# Substitutions in a nanobody directed at a UPF0102 protein

A tyrosine on a loop of the target, UPF0102 protein SAMN02745174_00709 from Fusobacteriaceae, lies against both the framework and CDR2 of the starting nanobody. The site extends from this ring across a helix to a strand. All structures and binding outcomes described here are predicted by computation, and none comes from an experiment.

Target sequence: MISNRSKGFIYEEKAISFLEKEGLHILCKNYMGSYGELDIICKKDKTLIFVEVKYRKNSDYGYGQEAIDTKKQRRLYYTAMEYIRKNRYYNWSIRFDAVIFLDEKIHWIKNILWGDEIGF

Starting nanobody: EVQLLESGGGLVQPGGSLRLSCAASGFTLSDVIMSWVRQAPGKGPEWVSAIFVLLDLTDYADSVKGRFTISRDNSKNTLYLQMNSLRAEDTAVYYCAKLAFKGESESDYRGQGTLVTVSS

Residues are numbered sequentially along each chain, without an antibody numbering scheme. Each mutant is built from and compared with the incumbent, the best design so far.

## D31Y

D31Y, in CDR1, is predicted to be beneficial, and the mutant becomes the incumbent. Like the aspartate, Tyr31 rests against target Phe120, but it adds a backbone hydrogen bond to target Tyr77. Binder Phe52 shifts its packing from target Arg85 to Tyr77 and Tyr78. An aromatic ring plausibly suits the nonpolar Phe120 better than a carboxylate does.

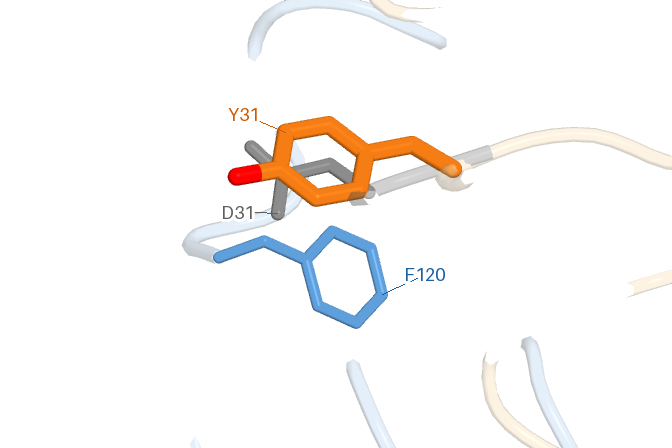
D31Y beside target Phe120, with the old side chain gray, the new one orange and target residues blue. The close-ups each come from a single predicted structure, whose polar contacts are dashed; the text goes by what most predictions agree on, which may be fewer bonds.

## D59G

With D59G, in CDR2, predicted affinity decreases sharply. Asp59 forms a salt bridge with target Arg88 and both hydrogen bonds to and lies against target Tyr90, the loop tyrosine. Glycine has no side chain to do this work, and the mutant cannot be placed reliably on the target.

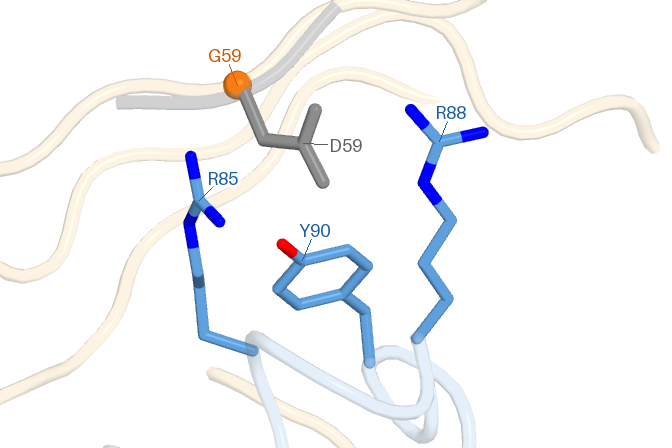
D59G laid onto the incumbent's pose, near target Arg85, Arg88 and Tyr90.

## A100R

The calculation favors A100R, in CDR3, and it is carried forward. Alanine and arginine make the same main-chain hydrogen bond with target Ile94. Binder Lys102 gains contact with target Ser93, but the arginine itself finds no new partner, so the contacts leave the gain largely unexplained.

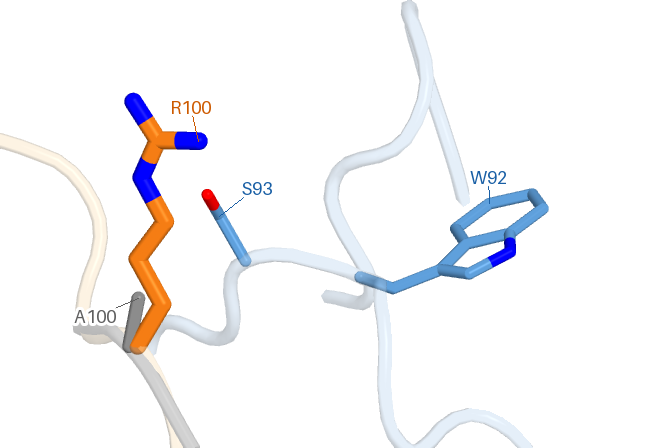
A100R near target Trp92 and Ser93.

## L99D

L99D, also in CDR3, is predicted to be strongly deleterious. Leu99 covers a hydrophobic patch formed by target Met81, Ile84 and Ile94, whereas the aspartate mutant yields no dependable model of the complex. The likely cost is lost packing, compounded by burial of a charge.

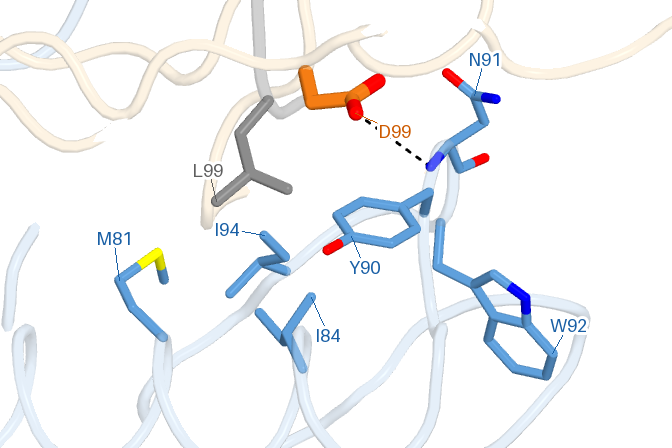
L99D among target Met81, Ile84, Tyr90 and Ile94.

## L55W

The CDR2 substitution L55W is disfavored by the calculation. Leu55 touches target Tyr35 and Tyr78. Tryptophan keeps both, hydrogen bonds to Tyr35 and reaches Met81. However, binder Phe52 loses target Tyr77 and Tyr78, and binder Thr58 loses its backbone hydrogen bond to target Arg85. The bulky indole may gain its contacts by displacing its neighbors.

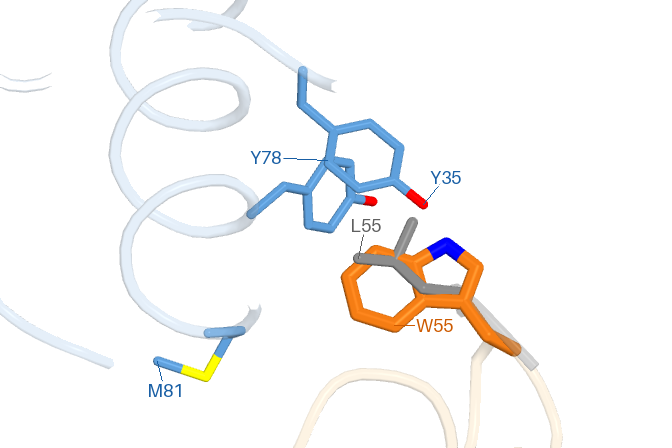
L55W with target Tyr35, Tyr78 and Met81.

## V32L

Predicted affinity decreases greatly with V32L, in CDR1. Either side chain only grazes target Tyr77, and binder Phe52 loses contact with that ring. So small a change hardly explains the penalty, though leucine might alter the loop's internal packing.

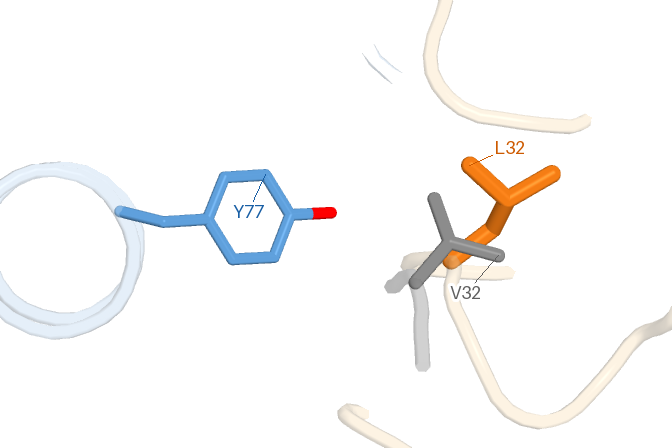
V32L beside target Tyr77.

## L99V

L99V is heavily disfavored by the calculation. Valine retains target Ile94 but falls short of Met81 and Ile84, and binder Phe52 parts from target Tyr77. Taken with L99D, this suggests that the position needs reach as well as nonpolar character.

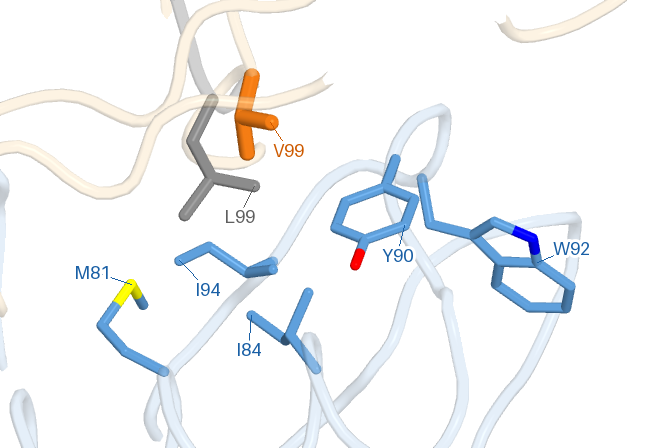
L99V facing target Met81, Ile84 and Ile94.

## D59E

D59E is predicted to be highly deleterious. Glutamate keeps the charge and still touches target Tyr90, but loses the hydrogen bond to it and pairs with Arg85 instead of Arg88. Nearby packing rearranges, with binder Trp47 exchanging target Arg88 for Asn91. As glycine also fares poorly, the site appears to need a carboxylate held at aspartate's length.

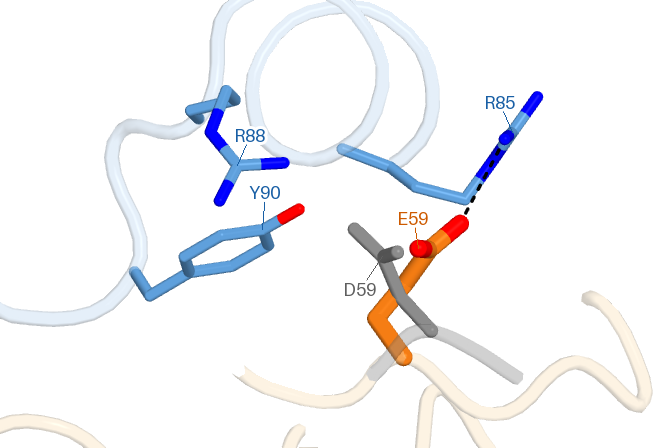
D59E with target Arg85, Arg88 and Tyr90.

## L55V

L55V decreases predicted affinity. The shorter valine gives up target Tyr78 and scarcely reaches Tyr35, while the hydrogen bond from binder Thr58 to target Arg85 disappears. Valine is probably too small to cover these rings as leucine does.

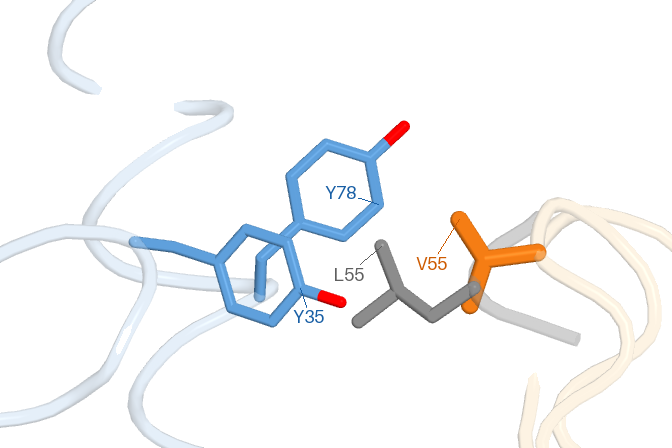
L55V near target Tyr35 and Tyr78.

## L54T

The calculation strongly disfavors L54T, in CDR2. Leu54 spans target Tyr78 and Phe120, but threonine meets only Tyr78. Binder Phe52, Thr58 and Phe101 also lose their respective contacts with target Tyr77, Arg85 and Ile118. A small polar residue on this aromatic surface seems to loosen the wider fit.

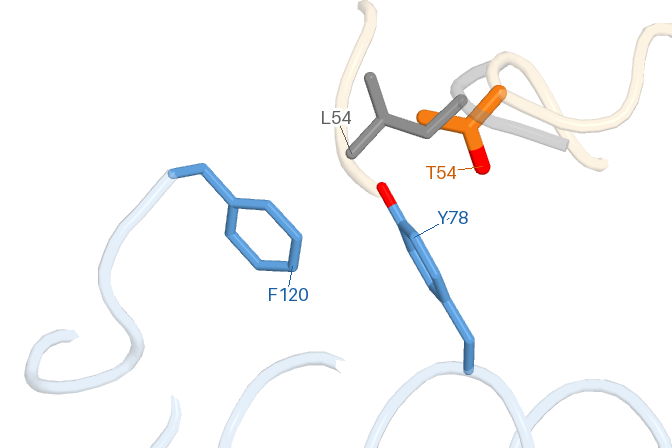
L54T beside target Tyr78 and Phe120.

## A50Y

For A50Y, in CDR2, the predicted effect is severely deleterious. The methyl group of Ala50 sits directly against target Tyr90, and with tyrosine in its place no convincing bound arrangement emerges. There is probably no room for another ring.

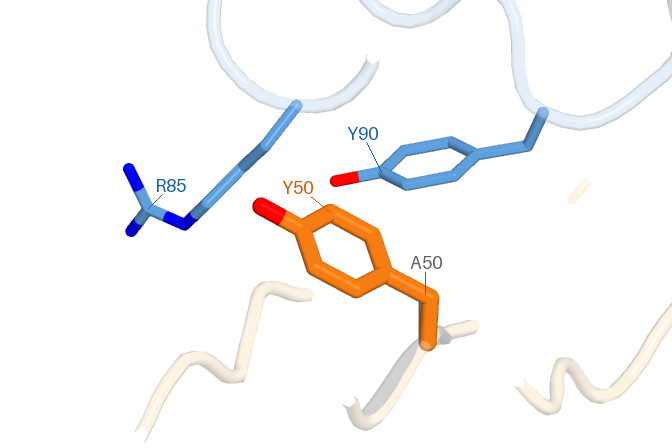
A50Y laid onto the incumbent's pose, near target Arg85 and Tyr90.

## R100G

R100G brings a large decrease in predicted affinity. The main-chain hydrogen bond with target Ile94 survives, although binder Phe101 loses target Ile118. Since alanine, arginine and glycine all make that bond, it cannot explain their order. Glycine's flexibility may make CDR3 costlier to hold against the strand.

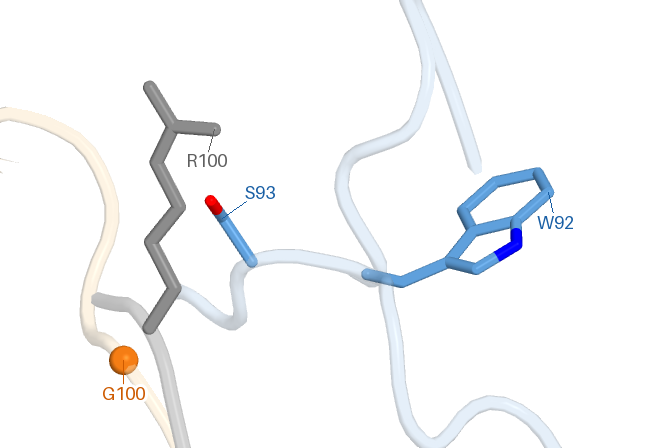
R100G near target Trp92 and Ser93.

## L55Q

L55Q is predicted to be deleterious. Glutamine trades leucine's packing against target Tyr35 and Tyr78 for a hydrogen bond to Tyr35. Binder Phe52 moves from target Tyr77 and Tyr78 to Arg85 and Tyr90. As with tryptophan and valine, binder Thr58 loses its bond to Arg85, suggesting that leucine's shape helps seat CDR2.

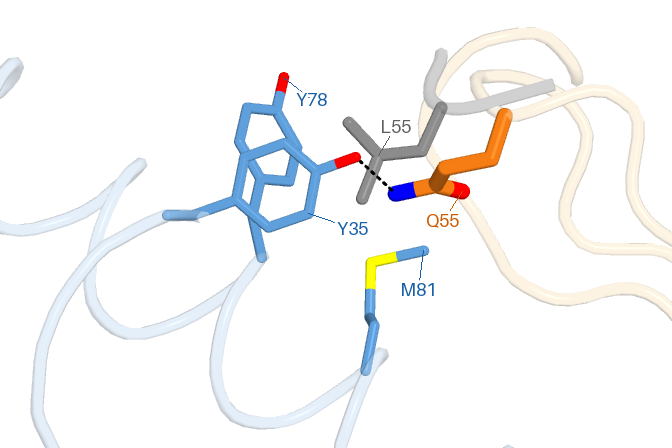
L55Q with target Tyr35, Tyr78 and Met81.

## I33T

In CDR1, I33T is strongly disfavored by the calculation. Ile33 nestles against target Met81, Ile84 and Tyr90, whereas threonine merely brushes Tyr77 and Met81. Binder Tyr31 loses its backbone hydrogen bond, and Phe52 shifts as in L55Q. The smaller, polar side chain presumably leaves the hydrophobic center underfilled.

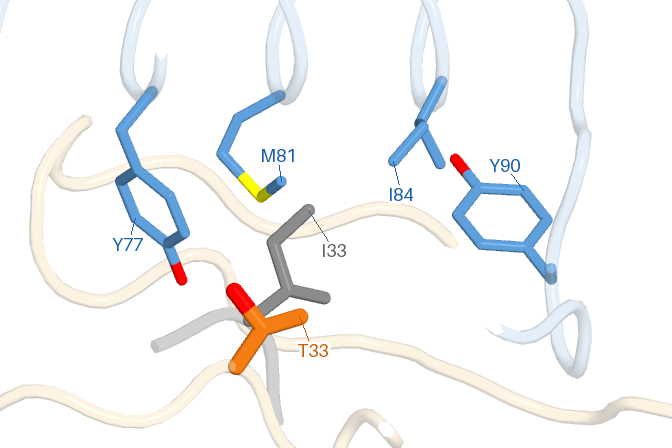
I33T among target Tyr77, Met81, Ile84 and Tyr90.

## L57W

Predicted affinity increases with L57W, in CDR2, making this mutant the incumbent. Leu57 contacts only target Arg85; tryptophan keeps that contact and extends to Tyr90. Its broad ring suits both arginine and aromatic neighbors, which may outweigh the loss of contact between binder Phe101 and target Ile118.

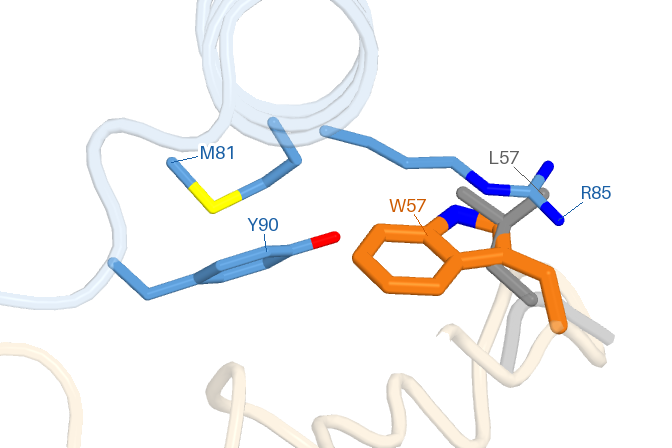
L57W with target Met81, Arg85 and Tyr90.

## K102E

K102E, in CDR3, is predicted to be neutral, and the incumbent keeps its lysine. Both residues lie along target Thr47 and Arg95 and make a main-chain hydrogen bond with Ile94. Glutamate adds a salt bridge to Arg95 but loses contact with Ser93. These changes may cancel, or the ion pair may barely repay the cost of shedding water.

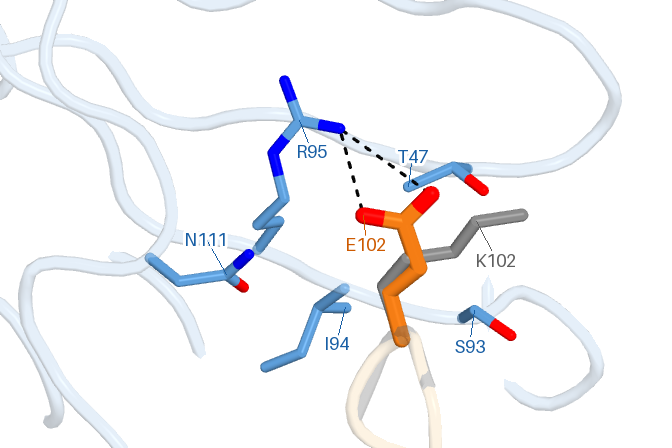
K102E near target Thr47, Ser93, Ile94 and Arg95.

## D31Y/L57W/A100R

The best design overall carries D31Y/L57W/A100R. The calculation favors it over the start by a wide margin and models its interface with confidence.

Final nanobody: EVQLLESGGGLVQPGGSLRLSCAASGFTLSYVIMSWVRQAPGKGPEWVSAIFVLLDWTDYADSVKGRFTISRDNSKNTLYLQMNSLRAEDTAVYYCAKLRFKGESESDYRGQGTLVTVSS

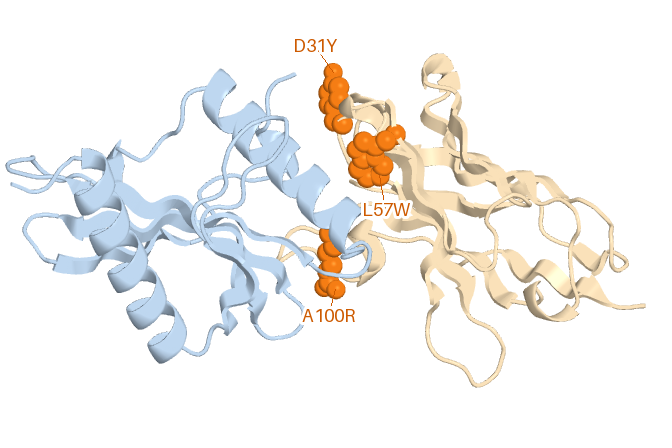
The final complex, with the target pale blue, the binder pale orange and the D31Y/L57W/A100R side chains as orange spheres.

The predictions favor a binder that covers target Met81 and Ile84 with nonpolar side chains of sufficient reach, here Ile33 and Leu99. The target's aromatic patch of Tyr35, Tyr78 and Phe120 is best matched by binder Leu54, Leu55 and Tyr31. Around target Tyr90, the preferred binder residues are a small Ala50, a broad Trp57 and Asp59, which also pairs with target Arg88.

CDR3 holds target Ile94 through the main chain at positions 100 and 102, with the unvaried Phe101 packing alongside. Arginine is favored at 100, while either lysine or glutamate serves at 102.

The predictions argue against shorter or polar residues at the binder's hydrophobic contacts, added bulk at 32, 50 or 55, glycine at 59 or 100, and even the conservative glutamate at 59.